# A nanobody at the surface of the thioesterase THEM4

The target is the acyl-coenzyme A thioesterase THEM4 from Bacillales.

Target sequence: MDKLRKMLEGEENTFWEYLGCELITADANEAHIALEAKQHHTNVMGIVHGGVLTTLMDQAMGMVSMASRNMDSCVTTNLNVHFLSAMRQGRLEVKARIVHQAGRTITTQAEVRDSEGTLGCTATATFRVLRQQASDSGKA

The starting binder is a nanobody (VHH): QVQLQESGGGLVQAGGSLRLSCAASGNISSIFFVGWYRQAPGKEREFVAGILVNLPVYADSVKGRFTISRDNAKNTVYLQMNSLKPEDTAVYYCAARVDPGGPLYWGQGTQVTVSS

Predicted complex (target, then binder):
């Protein structure tokens, strides 16, 4: 509750807000987010940092995971990223989808493309669903 | 100080309408997710509807009957429930998640009872 209060009172920003992400759509099957990549997202060579791309894909895959599981919390347990092409300033489109799920484990895939449709990177990840009971036990 | 305060619950006839309010103690537009869950007697708590960043999302069981909205000036999220059925009878909880990886923070709940 103290963290919720601080956010409600404007005392803190989330990493999502700091990064500048935009949510386009999310449902039980897919999530689509975007980022207008600017100079501060790039390295000294003008190439978007791999960490930024990794974060975008992790967030999109996490969103689709939560959406498929009644907005329950999910935590990343594994993330594997392949950087395929250099990505520069401009609009980046991130799409994630559910690949498979069983029990509390969700396997997902994501891609980042630029405005011309060029595939810059891809990832797979696994998420563990945290039960509503885990959320209740955290209240103590 | 209560951070999320539900109101608007009550007794209503089947086919009727009810509007739930979740008043936040501050800036609701900065919250990653705010929404409604419900729990009927003997059942697990289930998702109803919410606002993910700026995107309304709905459980299949309420699509077309319930509408979620947010008034940023009043820091309040509303759940308009139309065409109510006895199966909608439950305690309705407002919940918020401040970031994608974080926990849900819960209100105290408000009872909705739909009589036939």
């Amino acid at each position: 509750m103290d963290k919720l209060r601080k956010m409600l009172e404007g005392e803190e920003n989330t990493f999502w807000e700091y990064l500048g992400c935009e949510l386009i759509t999310a449902d039980a099957n897919e999530a689509h987010i975007a980022l207008e990549a600017k100079q501060h997202h790039t390295n000294v060579m003008g190439i978007v940092h791999g960490g930024v791309l990794t974060t975008l894909m992790d967030q999109a895959m996490g969103m689709v995971s939560m959406a498929s599981r009644n907005m329950d919390s999910c935590v990343t347990t594994n993330l594997n990223v392949h950087f395929l092409s250099a990505m520069r300033q401009g609009r980046l489109e991130v799409k994630a989808r559910i690949v498979h799920q069983a029990g509390r484990t969700i396997t997902t895939q994501a891609e980042v493309r630029d405005s011309e449709g060029t595939l810059g990177c891809t990832a797979t990840a696994t998420f563990r669903v945290l039960r509503q009971q885990a959320s209740d036990s955290g209240k103590a | 100080q209560v951070q999320l305060q539900e109101s608007g619950g009550g007794l209503v006839q089947a086919g009727g309408s009810l509007r739930l309010s979740c008043a936040a103690s501050g800036n609701i537009s900065s919250i990653f997710f705010v929404g409604w869950y419900r729990q009927a007697p003997g059942k697990e708590r289930e998702f109803v509807a919410g606002i993910l960043v700026n995107l309304p999302v709905y459980a299949d069981s309420v699509k077309g009957r319930f509408t979620i909205s947010r008034d940023n000036a009043k820091n309040t999220v509303y759940l308009q429930m139309n065409s109510l059925k006895p199966e909608d009878t439950a305690v309705y909880y407002c919940a918020a998640r401040v970031d994608p990886g974080g926990p849900l923070y819960w209100g105290q709940g408000t009872q909705v009872t739909v009589s036939s």

Residues are numbered sequentially along each chain, with no antibody numbering scheme. The site spans the target's N-terminal helix (K3 to L8), helices bearing W16 and M66, a strand (L23 to A26), a loop (N70 to S73) and the C-terminal tail.

All structures and binding outcomes here are computed, and none has experimental support. Each round makes one swap in the binder and compares it with the baseline, the best design so far.

## CDR3 and the edge of CDR1

What happens to predicted affinity when P100->M is introduced into CDR3? It rises. Proline only grazes the target's M66, whereas methionine packs against Q59, G62 and M66. The longer, flexible side chain probably reaches helix surface that proline cannot, outweighing a lost contact between binder Q3 and target M1. M100 joins the baseline.

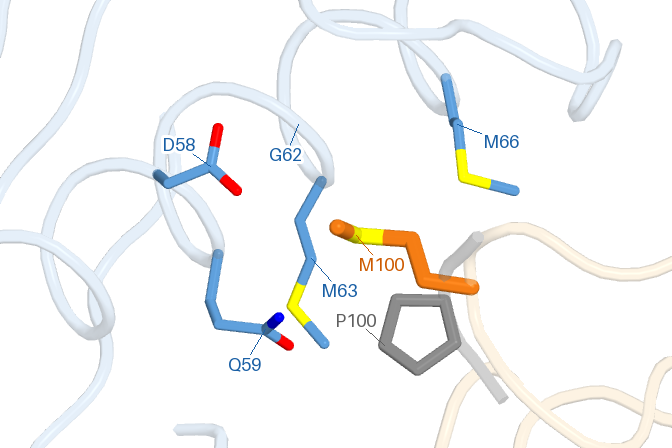
P100->M beside the target's Q59, G62 and M66, with the old side chain gray, the new one orange and target residues blue. Throughout, dashed lines are the polar contacts of just the one model drawn; only those that persist from model to model count as bonds in the text.

Does I28->T in CDR1 improve modelled recognition of the target? No, it is essentially unaffected. Both side chains merely brush the target's L8, so polarity seems to matter little here. Contacts gained elsewhere bring no clear benefit, and I28 stays.

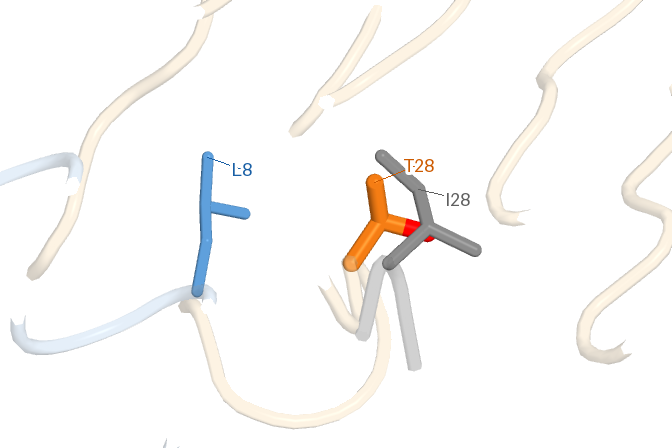
I28->T near the target's L8.

Is L104->A in CDR3 predicted to make the binder stickier? Yes, likely stickier. Leucine has no steady target contact, while alanine's backbone hydrogen-bonds to S137 in the target's tail. Binder I31 and A96 also gain packing on target L4. A smaller side chain may let the partners settle closer, and A104 is carried forward.

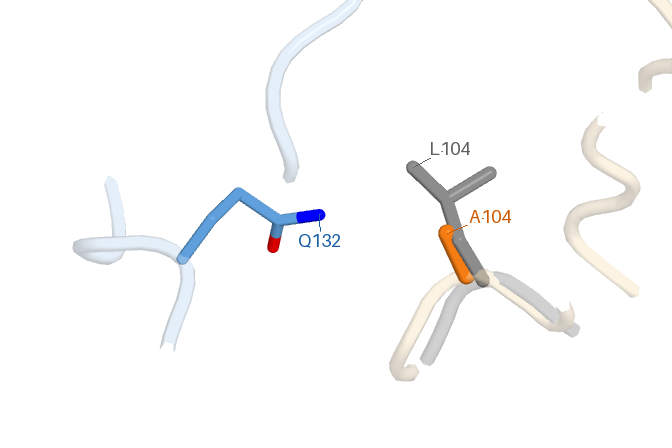
L104->A with the target's Q132.

If the binder carried G101->A in CDR3, would predicted binding get stronger? No, it would stay about the same. Glycine lightly touches the target's S73, C74, V75 and L130, and alanine packs on V75. The methyl group apparently fits but adds little, so the baseline keeps G101.

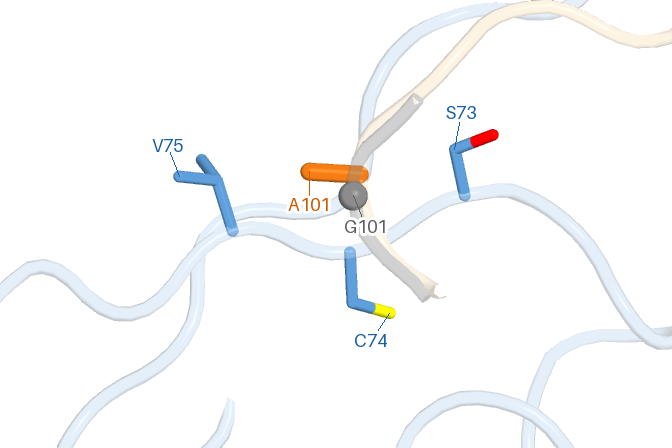
G101->A beside the target's S73, C74 and V75.

## CDR1 and the N-terminal helix

What is the expected binding outcome of G26->S? Binding is likely much impaired. Glycine skims the target's L8, but serine makes no steady contact. Binder S30 also loses its hydrogen bond to the backbone of target M7, and binder I31 leaves target L4. Glycine may permit a backbone shape that seats CDR1 on the helix, and it is retained.

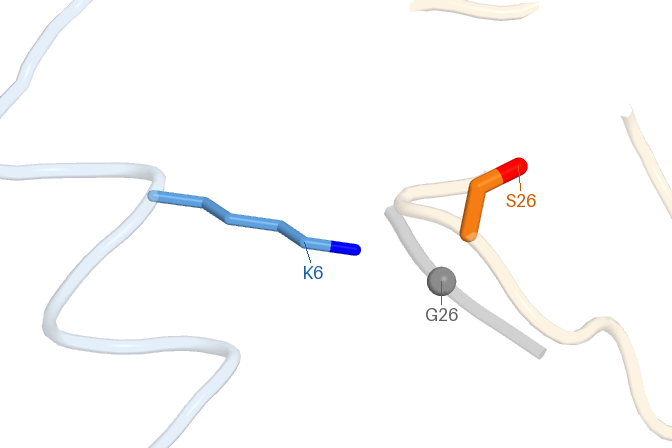
G26->S near the target's K6, with the old binder laid onto the new pose.

Is F33->L a help, a hindrance or neither for predicted binding? A large hindrance. Phenylalanine packs on the target's M71, whereas with leucine the binder adopts a different pose that puts this residue against target L4, M7 and L8. The broad ring probably helps fix the orientation in a way leucine cannot, so F33 stays.

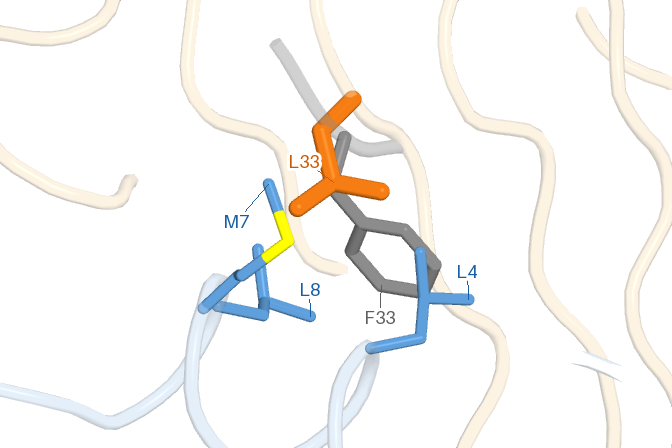
F33->L with the target's L4, M7 and L8, the old binder laid onto the new pose.

## Contacts with S73 and L4 of the target

What happens to computed affinity with G102->A in CDR3? It holds steady. Either residue hydrogen-bonds to the target's S73 through its backbone, an interaction that a methyl group need not disturb. The baseline is unchanged.

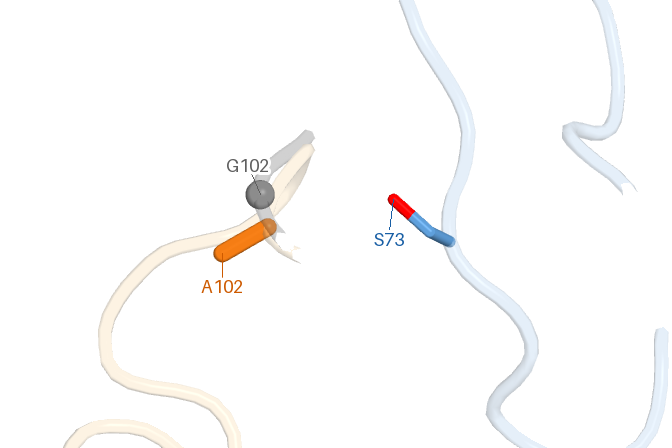
G102->A beside the target's S73.

Does Y105->T in CDR3 confer better predicted recognition? No, it remains about the same. Threonine packs on the target's L4 as tyrosine does, suggesting that a modest nonpolar surface can stand in for the ring. Binder S30 trades its hydrogen bond to target M7 for one to E17. Y105 is kept.

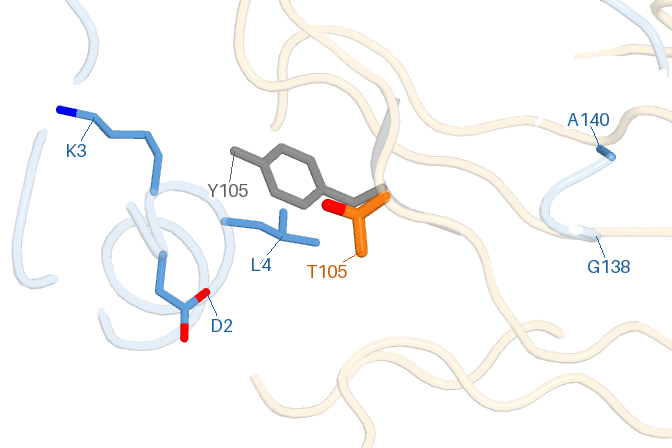
Y105->T near the target's D2, K3, L4, G138 and A140.

Is I31->M in CDR1 likely to make the modelled binder stickier? No, likely less sticky. Isoleucine packs on the target's L4, M7 and L8, while methionine finds no steady contact. Binder N27 also loses its backbone hydrogen bond with target L8, and new bonds to target N70 do not compensate. Isoleucine's compact, branched shape seems to matter beyond its greasiness, and I31 remains.

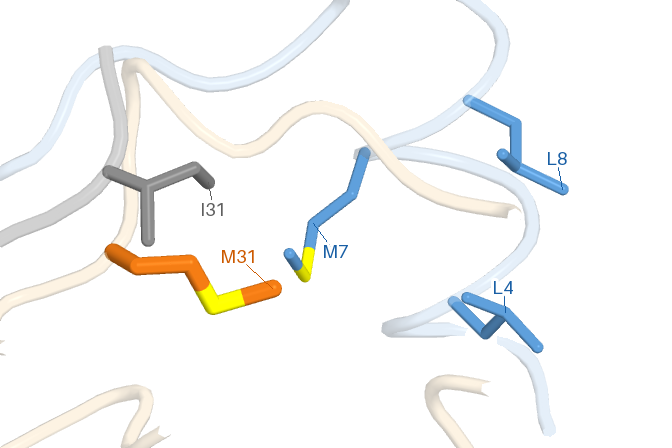
I31->M with the target's L4, M7 and L8.

## CDR3 against the M71 loop

If the binder carried R97->M, would computed binding strengthen? No, it would be about the same. Arginine hydrogen-bonds to the backbone of the target's M71 and packs on D72, whereas methionine only grazes M66, M71, S73 and Q132. The charge and hydrogen bond thus appear dispensable, but the swap is not adopted.

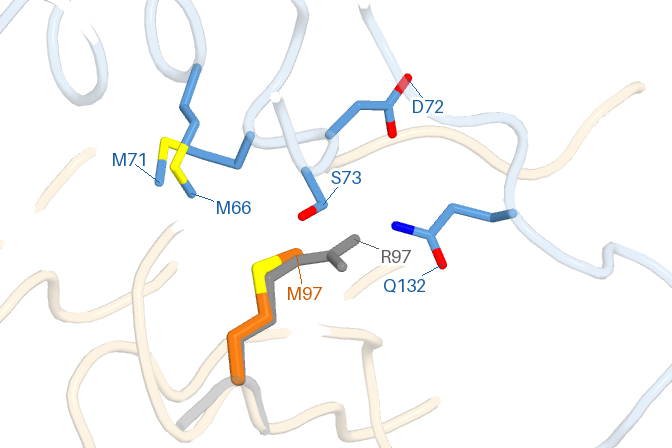
R97->M among the target's M66, M71, D72, S73 and Q132.

How is R97->G expected to bind relative to the baseline? Far more poorly. Glycine loses arginine's contacts with the target's M71 and D72, the pose shifts, and binder Q3, L4 and N27 lose contacts with the N-terminal helix. Since methionine is tolerated, the likely cause is lost bulk or a floppier CDR3. The baseline stands.

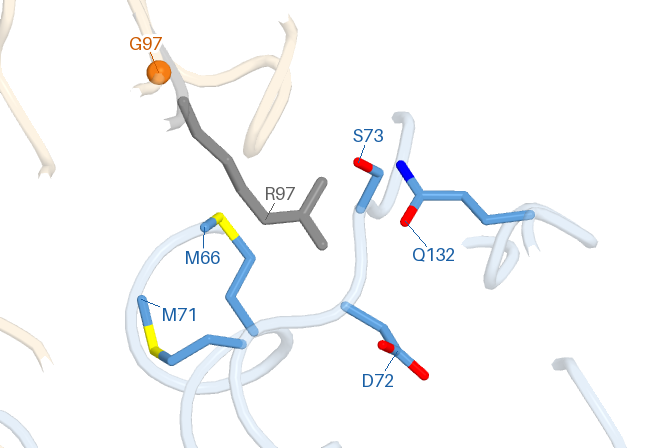
R97->G with the target's M66, M71, D72, S73 and Q132.

Does R97->L help or hinder predicted binding? Neither, really. Leucine gives up the hydrogen bond and just brushes the target's M66, M71 and S73. This supports the inference that a sizeable side chain is enough to hold the interface together. R97 is left in place for this round.

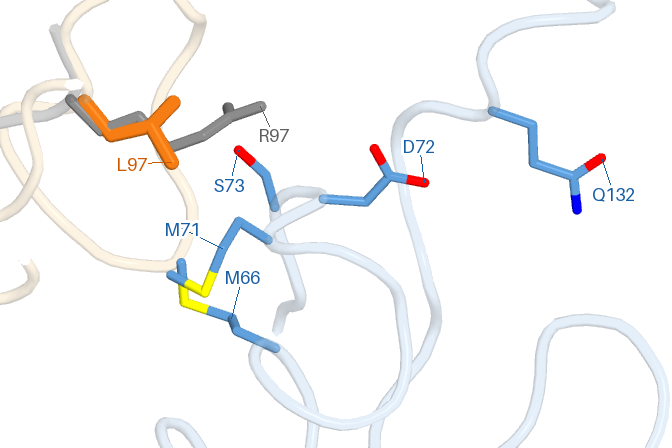
R97->L beside the target's M66, M71, D72, S73 and Q132.

## The base of CDR3

What does Y105->K do to predicted affinity? It falls. Unlike tyrosine or threonine, lysine fails to pack on the target's L4, and binder Q3, L4 and S30 lose contacts with the same helix. A flexible, positively charged chain may be ill suited to lie by a leucine flanked by the target's K3 and R5. Tyrosine stays.

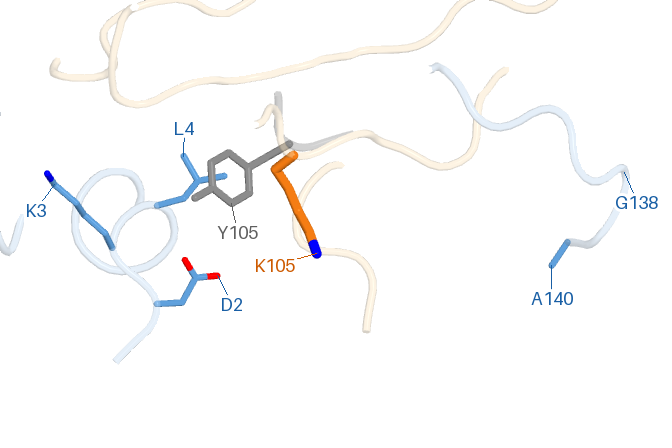
Y105->K near the target's D2, K3, L4, G138 and A140.

Does A104->V improve computed recognition? No, it worsens. The backbone hydrogen bond to the target's S137 gives way to a glancing contact with D136, and binder I31 and A96 come off target L4. With both valine and leucine trailing alanine, a small side chain seems preferred. A104 is retained.

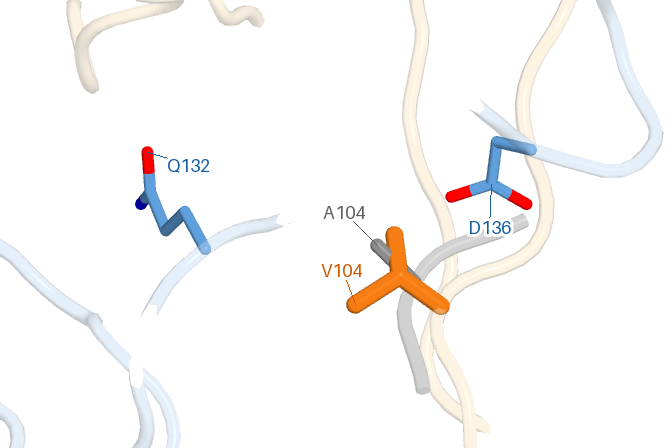
A104->V beside the target's Q132 and D136.

Is A96->L predicted to make the binder stickier? No, likely less sticky. Both residues pack on the target's L4, but with leucine, binder Q3, L4 and S30 lose helix contacts while binder V2 gains some. The extra bulk may nudge the helix out of its seat, so A96 stays.

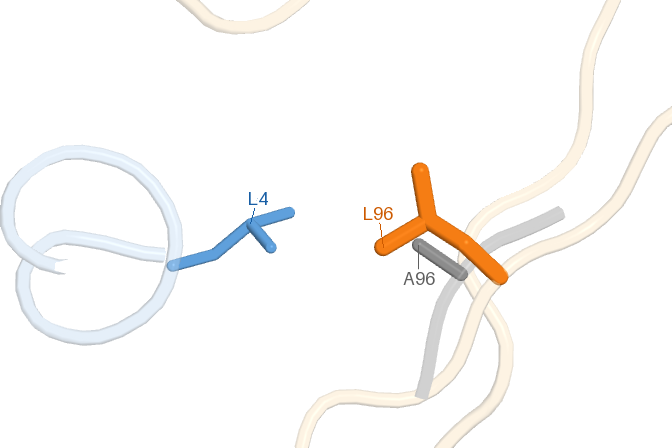
A96->L against the target's L4.

## The patch around M63, M66 and M71

If the binder carried F32->E in CDR1, would modelled binding get stronger? No, it would weaken. Phenylalanine packs on the target's M63 and M66, while glutamate hydrogen-bonds to T14 and lies against T14 and W16. Binder M100 also loses target Q59 and G62. The polar bond probably cannot repay the lost cover over the methionines, and F32 is kept.

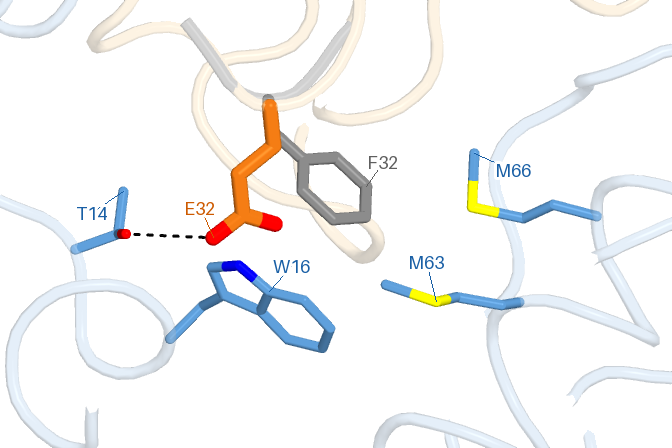
F32->E among the target's T14, W16, M63 and M66.

What is the expected binding outcome of R97->K in CDR3? Likely improved over the baseline. Lysine keeps the hydrogen bond to the backbone of target M71 but drops the packing on D72. Binder L52 gains target M63 as binder M100 loses it, and binder Q3 gains target L4. Lysine may offer the needed bulk with a slimmer hydrogen-bonding tip, though the contacts do not clearly explain the gain. K97 enters the baseline.

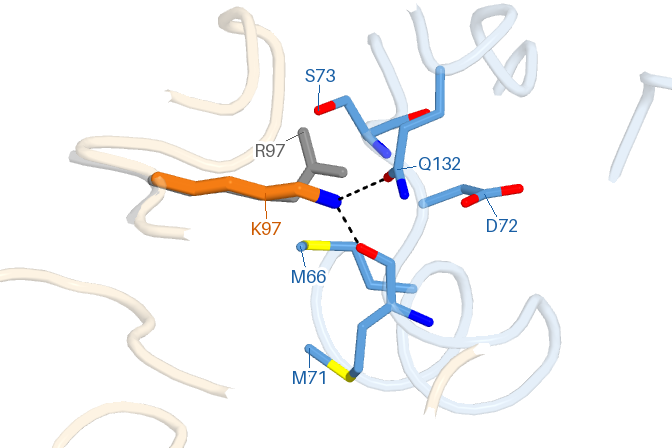
R97->K with the target's M66, M71, D72, S73 and Q132.

Is L52->Q in CDR2 a help or a hindrance to predicted binding? A major hindrance. Leucine packs on the target's L23, M63 and M71, and glutamine keeps only M71. A polar amide presumably suits this hydrophobic cluster poorly, so L52 stays.

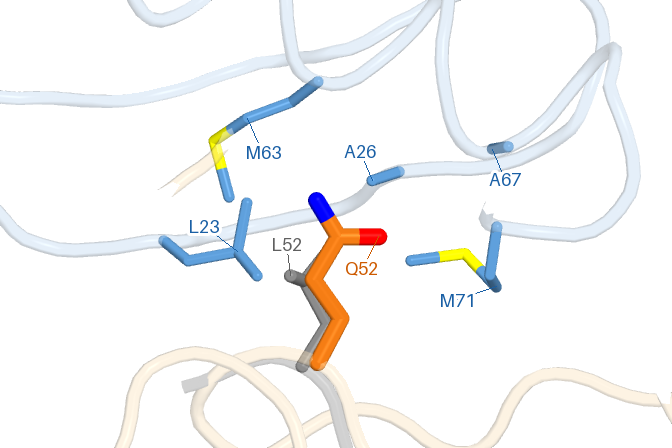
L52->Q among the target's L23, A26, M63, A67 and M71.

## What this target wants from a binder

The best design carries P100->M, L104->A and R97->K. Its predicted binding is far better than that of the start, and its interface is modelled with confidence.

Final sequence: QVQLQESGGGLVQAGGSLRLSCAASGNISSIFFVGWYRQAPGKEREFVAGILVNLPVYADSVKGRFTISRDNAKNTVYLQMNSLKPEDTAVYYCAAKVDMGGPAYWGQGTQVTVSS

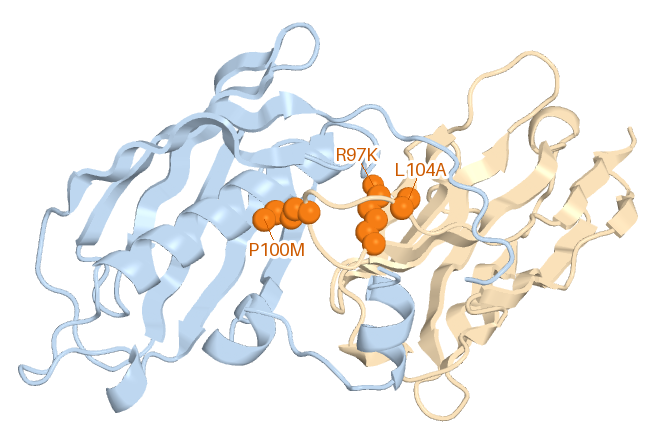
The whole final complex, with the target pale blue, the binder pale orange and side chains that differ from the start as orange spheres.

The predictions favor hydrophobic cover for two target surfaces. Against L4, M7 and L8 of the target's N-terminal helix, the binder does best with branched I31, small A96 and tyrosine or threonine at 105, with G26 preserved in CDR1. Over the target's L23, M63, M66 and M71, they favor the binder's aromatic F32 and F33 and aliphatic L52, with M100 extending to target Q59 and G62.

Binder position 97 needs a substantial side chain, preferably lysine, which hydrogen-bonds to the backbone of target M71. Position 104 does best small, although its bond to target S137 is not seen in the final model. Positions 28, 101 and 102 tolerate the modest changes tried.

The predictions argue against charged or polar replacements on the hydrophobic patches (binder E32, Q52 and K105), added bulk at 26, 96 or 104, and glycine at 97. Even trading one hydrophobic shape for another is disfavored at binder positions 31 and 33.